Student: The target is a glycosyltransferase 2-like domain-containing protein from Gammaproteobacteria: MEKYRQFKSSAVIVTYFPDADVVPRIIKMSSLVDLVYVVDNTTEIGHDFTAAVIPSNVSILLLGENKGIATALNRGADLAFKDGADFVFFFDQDSNPDQSMIDTLIAVSSGFEDSNVAVVGPAYFDTRLAKKAPFITFKNGRLCRVPAEGNQLIEADYLITSGSIISRKSWESIGPHDDSLFIDYVDIEWCLRAKSLGWRVIGVPYVVMEHTLGDEPISVFGKKLPVHSPIRHYYFFRNCISLLRRDYIPSGFKLREFCFLPIRFFVYSLFTKNKFSHIAKMSKGLLDGILSKSGPYQ

The starting minibinder is: SRPWDDIEDEQFRGFFAFLDALRVSRDGFLNGESVTVSLDLVTEDDGVPEYDYKFTVKVGDDTYDYFFNLD

The predicted pose of the binder on its target:
Amino acid sequence: MEKYRQFKSSAVIVTYFPDADVVPRIIKMSSLVDLVYVVDNTTEIGHDFTAAVIPSNVSILLLGENKGIATALNRGADLAFKDGADFVFFFDQDSNPDQSMIDTLIAVSSGFEDSNVAVVGPAYFDTRLAKKAPFITFKNGRLCRVPAEGNQLIEADYLITSGSIISRKSWESIGPHDDSLFIDYVDIEWCLRAKSLGWRVIGVPYVVMEHTLGDEPISVFGKKLPVHSPIRHYYFFRNCISLLRRDYIPSGFKLREFCFLPIRFFVYSLFTKNKFSHIAKMSKGLLDGILSKSGPYQ
Amino acid sequence: SRPWDDIEDEQFRGFFAFLDALRVSRDGFLNGESVTVSLDLVTEDDGVPEYDYKFTVKVGDDTYDYFFNLD
Repeated sequence: MEKYRQFKSSAVIVTYFPDADVVPRIIKMSSLVDLVYVVDNTTEIGHDFTAAVIPSNVSILLLGENKGIATALNRGADLAFKDGADFVFFFDQDSNPDQSMIDTLIAVSSGFEDSNVAVVGPAYFDTRLAKKAPFITFKNGRLCRVPAEGNQLIEADYLITSGSIISRKSWESIGPHDDSLFIDYVDIEWCLRAKSLGWRVIGVPYVVMEHTLGDEPISVFGKKLPVHSPIRHYYFFRNCISLLRRDYIPSGFKLREFCFLPIRFFVYSLFTKNKFSHIAKMSKGLLDGILSKSGPYQ
Repeated sequence: SRPWDDIEDEQFRGFFAFLDALRVSRDGFLNGESVTVSLDLVTEDDGVPEYDYKFTVKVGDDTYDYFFNLD
């Protein structure tokens, strides 16, 4: 079996107050890759994994507090590469890939050993919007939404972290996620920084990962609206402002994000359930972004 | 046709559509007309698969639909 295996693969799973279904998913993941690293961001006490039978190829890192997604991803990736991984997958706690997805993404990634590919990722089916999300690229400063269809690899400018795969070469050359962001824009910033260093971002349209929310998003007038909590909107707005001032971020991206800010603020102020909390957090996020504050919410 | 329809980037089309929705709402309010707004997800019947959201402005008996994305 292992005689023909050319590569050591690891998966990093970040958890935050996981439910009981996370254990079966971790066990399944342990059969799909060589090693699994679970990085738990659950606050105060951490999640208690000791009541479960955990496979021997799973390592659990309890952070004891919420250090944000960027720190958790970095801790898991650093451990995996230190332990000899050639490739690392990132997954969230609700991810449920199959062997075909894992094998295909490794095969695609290994085909780029003579070129600078930062990350490879699948197509994404967004169950909230009931559609397959396009890949995003910029041409001449203009956003292009490339349909995730066909059997050809697609050049992108950024990918969603969940389901993506990186190599040791890309991690060591590009460096870790920017943990000052804490959460939101983490994947976008990393991919755009990688692009600025001459690295490519590759989408695989014929591998599809479902986005499963568990529960339905908040309904607005009988329709579904994908809405974050007020604290997530703090980070979202703060980090958007932070990226606007970074010289390696393309001007076309900056202009689009600048145009998005008032639309997002208006929509979330009018159509979220806890309007006052959302307005307060979005306003605080904008102010902190202008003042160059970073890290965990204060 | 509306002035932003010639813009190739769908996000900038949506941005200017959003600005027009604000203008139409303001003008209706200043003219003493009833103004209501709603937000819905786009459906196949809307015929604009590149957009996720429909913002509807009703000014008196008139209805204006605007399409845009949030991401």

Tutor: Every structure and outcome here is computed, with nothing measured in a lab.

Student: Does predicted binding survive F15H+D40E+D71N?

Tutor: Yes, and it improves, making this the working design. His15, in the binder's helix, keeps target Ile263 but loses Cys259, and position 40 leaves target Lys223. The terminal Asn71 keeps a backbone hydrogen bond to target Arg145 and adds one to Arg256. This variant alone cannot apportion the credit.

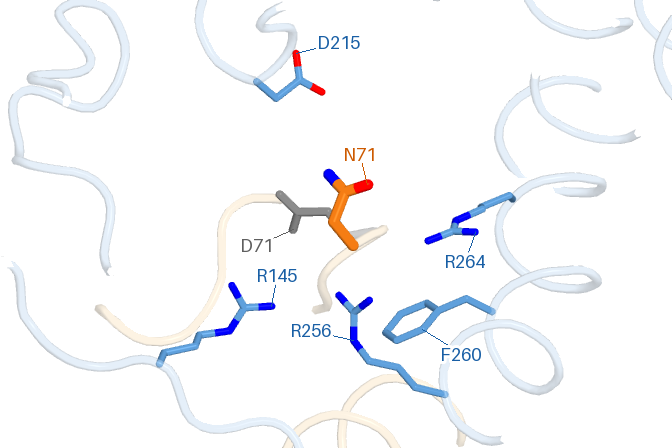
D71N near target Arg145 and Arg256, with the old side chain gray, the new one orange and target residues blue. The close-ups each come from a single predicted structure, whose polar contacts are dashed; a bond that most other predictions lack is treated as absent in the text.

Student: Is S38L+D52A+F55Y worth pursuing?

Tutor: No, it is predicted to bind far worse, with no reliable placement. In the binder's strands, Ser38 grazes target Phe271, Phe55 rests against it, and Asp52 meets target Leu129. Any of the mutations could be responsible.

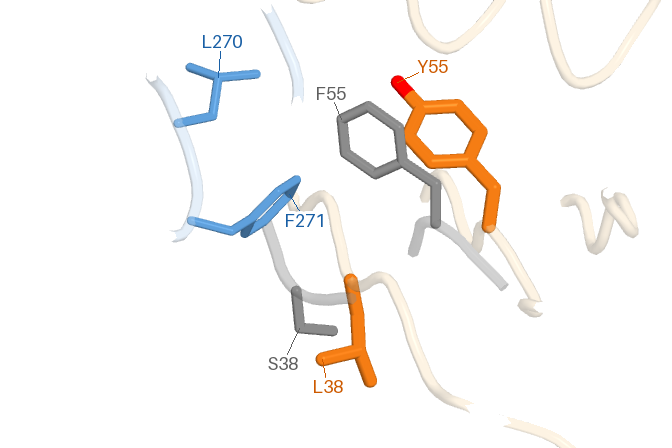
S38L and F55Y, overlaid on the earlier pose, near target Leu270 and Phe271.

Student: Is L70E a stronger or weaker binder than the working design?

Tutor: Far weaker in the prediction, with no trustworthy pose. Leu70, in the binder's tail, nestles among target Ile263, Arg264, Val267 and Tyr268. These largely greasy surroundings probably make a carboxylate costly to bury.

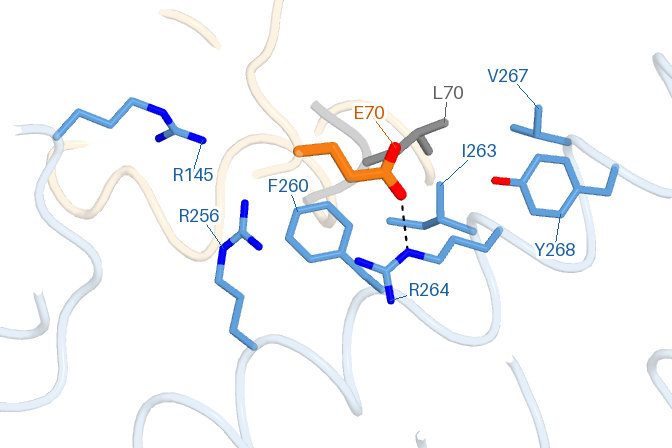
L70E near target Ile263, Arg264, Val267 and Tyr268.

Student: Does binding survive H15F intact?

Tutor: No, it is predicted to weaken. Phenylalanine touches target Cys259 and Phe260 as well as histidine's partner, Ile263, so the contacts don't explain the drop. This reversal does show that His15 is preferred here.

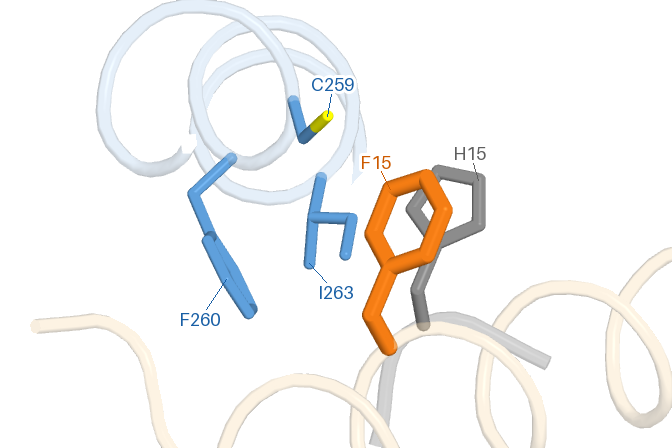
H15F near target Cys259, Phe260 and Ile263.

Student: Is L70F worth taking further?

Tutor: No, modelled binding is far worse, and the placement is uncertain. Phenylalanine is hydrophobic too, so the site by target Val267 and Tyr268 seems to need leucine's size or shape.

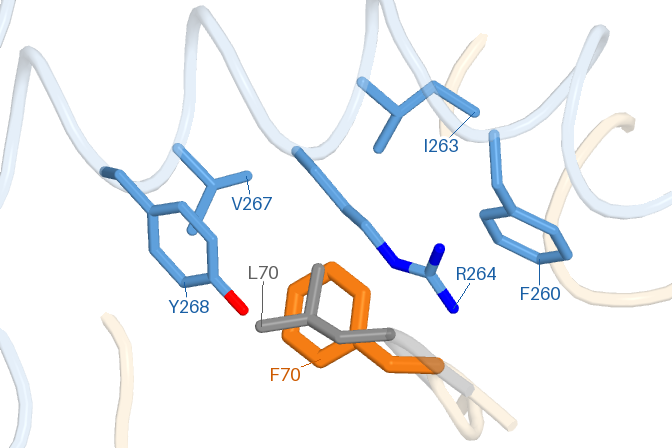
L70F beside target Arg264, Val267 and Tyr268.

Student: Which describes Y53K, stronger or weaker?

Tutor: Much weaker, by prediction, without a dependable pose. Tyr53, on the binder's second strand, only brushes target Asp215, which hardly explains this. Its ring may support the binder's own fold.

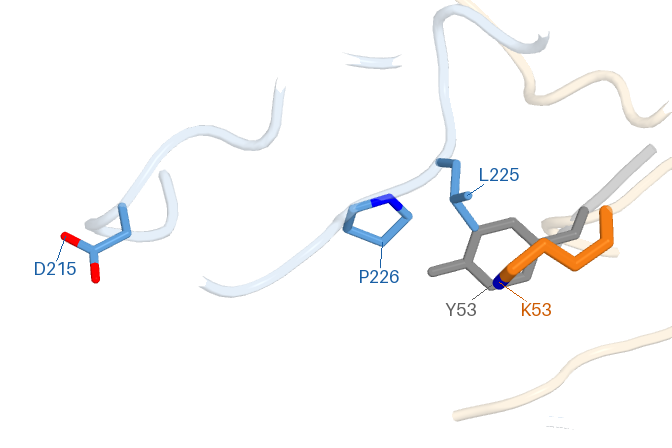
Y53K near target Asp215, Leu225 and Pro226.

Student: Does binding hold up under V37P?

Tutor: No, it is predicted to fall sharply. Both residues touch target Phe271, but binder Phe18 and Phe68 lose target Val267. Proline lacks a backbone NH and may distort the first strand.

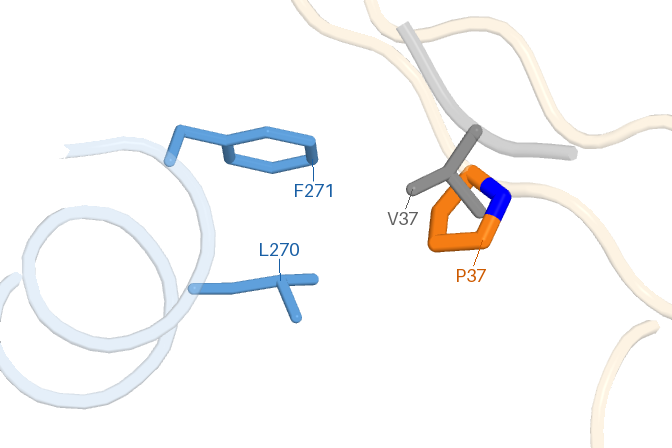
V37P beside target Leu270 and Phe271.

Student: Is E8Q worth pursuing?

Tutor: No, computed binding is far worse, with no settled pose. The binder's loop residue Glu8 only skims target Arg142. Its charge may matter near this arginine-rich surface, though so light a contact leaves that uncertain.

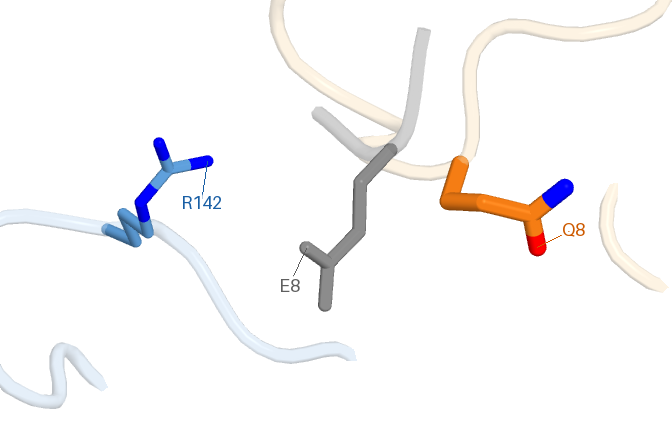
E8Q near target Arg142.

Student: Does L41Q make a stronger binder or a weaker one?

Tutor: A far weaker one is expected, and it cannot be placed reliably. Leu41, on the first strand, lies against target Arg128 and Leu129. A polar amide probably replaces that nonpolar packing poorly.

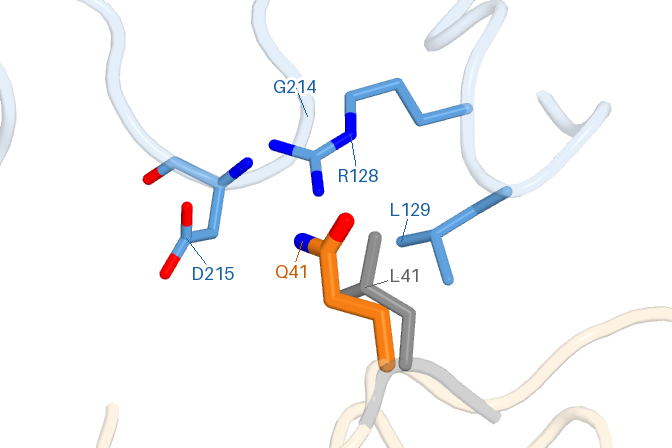
L41Q, overlaid on the earlier pose, near target Arg128 and Leu129.

Student: Does binding survive D9L+E10R+F18G?

Tutor: No, it weakens in the prediction, and the binder sits differently. Asp9 and Glu10 give up salt bridges to target Arg142 and Arg145, and Phe18 gives up target Ile263, Phe266 and Val267. No replacement makes a steady contact, and their effects can't be separated.

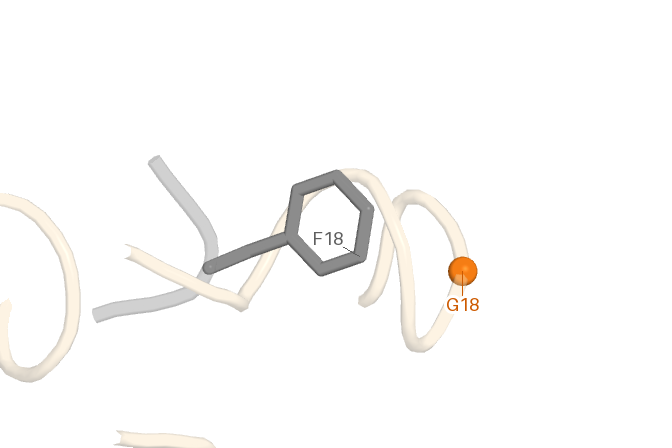
F18G, with the old binder overlaid on the new pose.

Student: Is F12I worth pursuing?

Tutor: Yes, it is predicted to bind better and becomes the working design. Phe12, in the helix, touches target Cys259, while Ile12 has no consistent partner in this variant, so the contacts don't explain the gain.

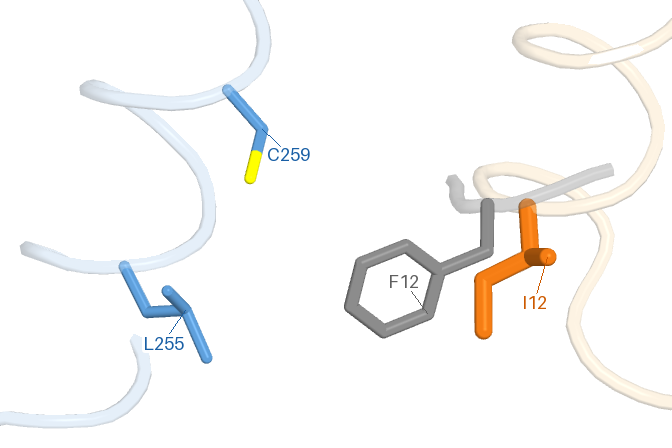
F12I near target Leu255 and Cys259.

Student: Is Y53G+L70N+N71M stronger or weaker?

Tutor: Far weaker as modelled, in a different pose. Gly53 and Asn70 make no lasting target contact, while Met71 takes up Leu70's contacts with target Arg264 and Val267. This fits the earlier sensitivity at binder positions 53 and 70 without isolating either.

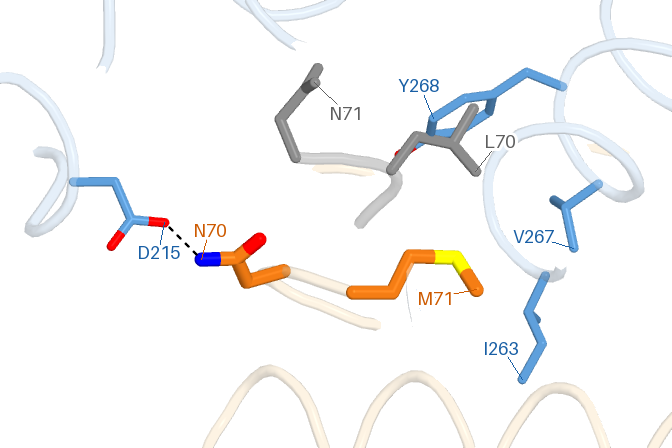
N71M and L70N near target Val267 and Tyr268, with the old binder overlaid on the new pose.

Student: Does binding come through F18W intact?

Tutor: No, predicted binding drops steeply. Tryptophan meets the same target residues, Ile263, Phe266 and Val267, but binder Phe68 loses Ile263. The larger ring may crowd its neighbours.

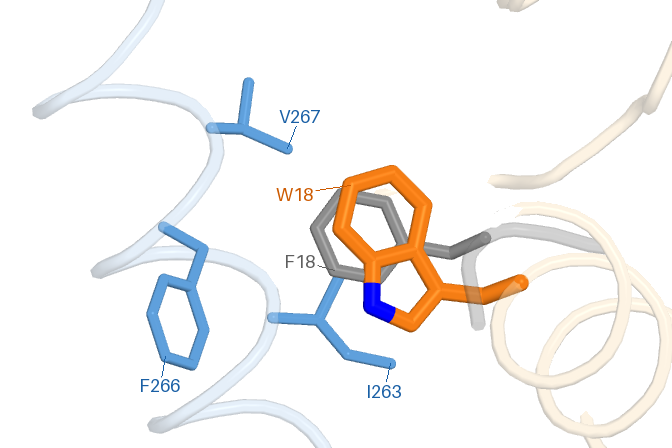
F18W beside target Ile263, Phe266 and Val267.

Student: Is Q11S worth taking further?

Tutor: Yes, computed binding improves, and it joins the working design. Gln11, in the helix, hydrogen-bonds to the backbone of target Arg256 and touches Phe260. Serine keeps both partners, and binder Tyr53 gains a hydrogen bond to target Arg128, though some other contacts lapse. The shorter side chain may let the helix settle better.

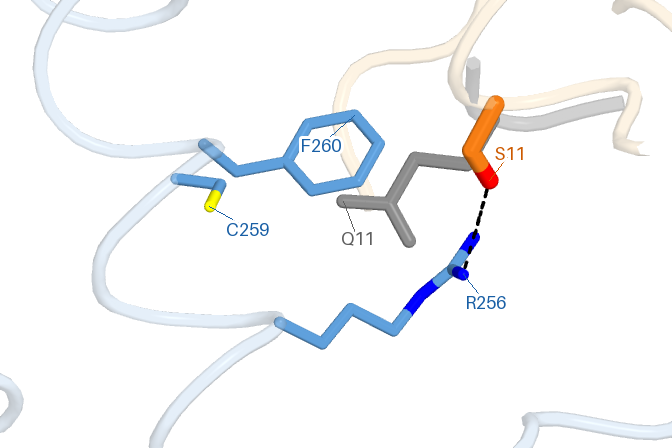
Q11S near target Arg256, Cys259 and Phe260.

Student: Which describes V37F, stronger or weaker?

Tutor: Stronger, by prediction, so it is carried forward. Valine reaches only target Phe271, whereas phenylalanine spans Phe266, Leu270 and Phe271, and binder Phe55 also gains Leu270. The ring probably covers this hydrophobic patch more fully.

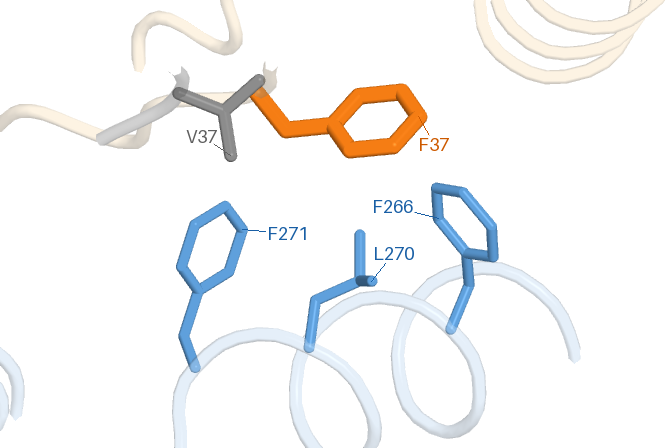
V37F beside target Phe266, Leu270 and Phe271.

Student: Does binding survive E10T intact?

Tutor: No, it is expected to weaken. Binder Glu10 lies against target Leu143 and forms a salt bridge with Arg145. Threonine, short and neutral, scarcely reaches that arginine, suggesting that charge and reach matter here.

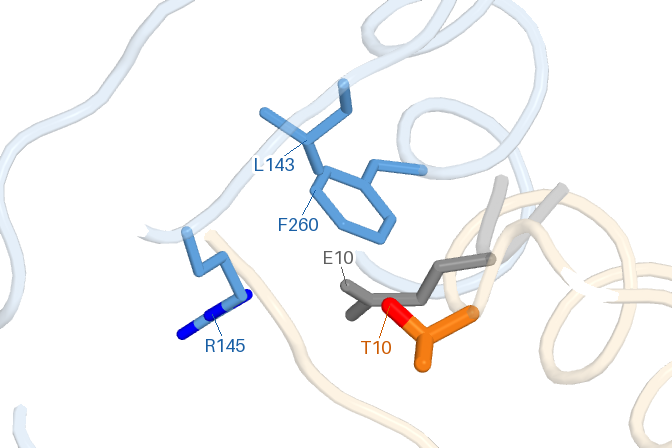
E10T near target Leu143 and Arg145.

Student: Is N71I worth pursuing?

Tutor: Not for binding, which is predicted to be about the same, so Asn71 stays. Both residues hydrogen-bond to target Arg145 through their backbone, which may explain the tolerance.

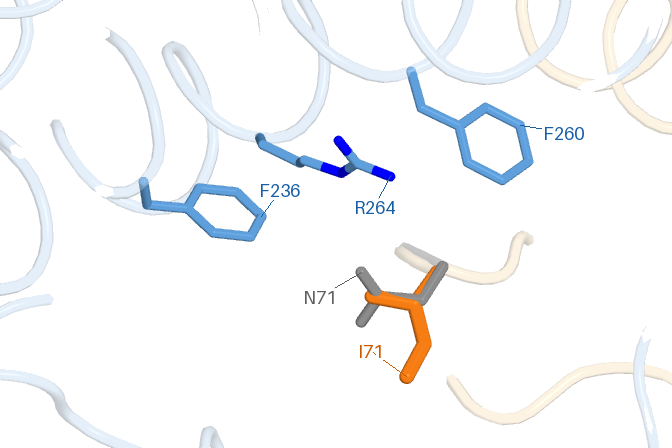
N71I near target Phe236, Phe260 and Arg264.

Student: Which design ranks best overall?

Tutor: The one carrying Q11S+F12I+F15H+V37F+D40E+D71N. It is predicted to bind far better than the start, with a confidently modelled interface.

Its sequence is: SRPWDDIEDESIRGHFAFLDALRVSRDGFLNGESVTFSLELVTEDDGVPEYDYKFTVKVGDDTYDYFFNLN

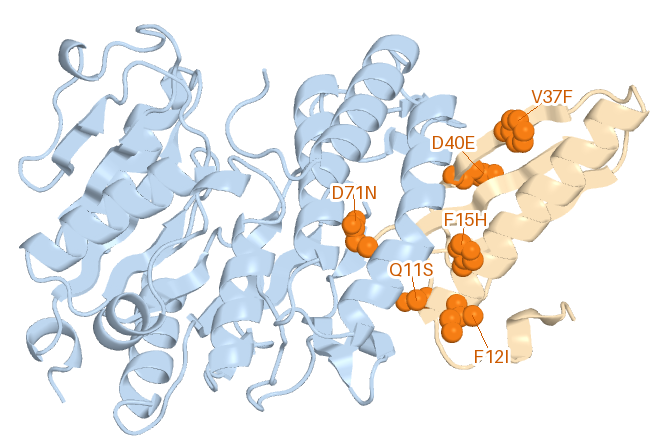
The final complex, with the target pale blue, the binder pale orange and side chains that differ from the start as orange spheres.

Student: What does this target want from a binder?

Tutor: The predictions favor well-fitted hydrophobic side chains along the target's helical surface from Ile263 to Phe271. Binder Phe18, Phe37 and Leu70 supply them, alongside Phe55 and Phe68, while Leu41 covers target Leu129 and Leu225. They also favor glutamates at binder positions 8 and 10, facing target Arg142 and Arg145. Near target Leu255 to Cys259, the helix does better with Ser11, Ile12 and His15 than with the larger originals. Tyr53 is worth keeping despite its modest contacts, whereas position 71 accepts asparagine or isoleucine.

In the binder, the predictions argue against proline at 37, larger aromatic side chains at 18 or 70, polar or charged replacements for Leu41 and Leu70, and neutralizing Glu8 or Glu10.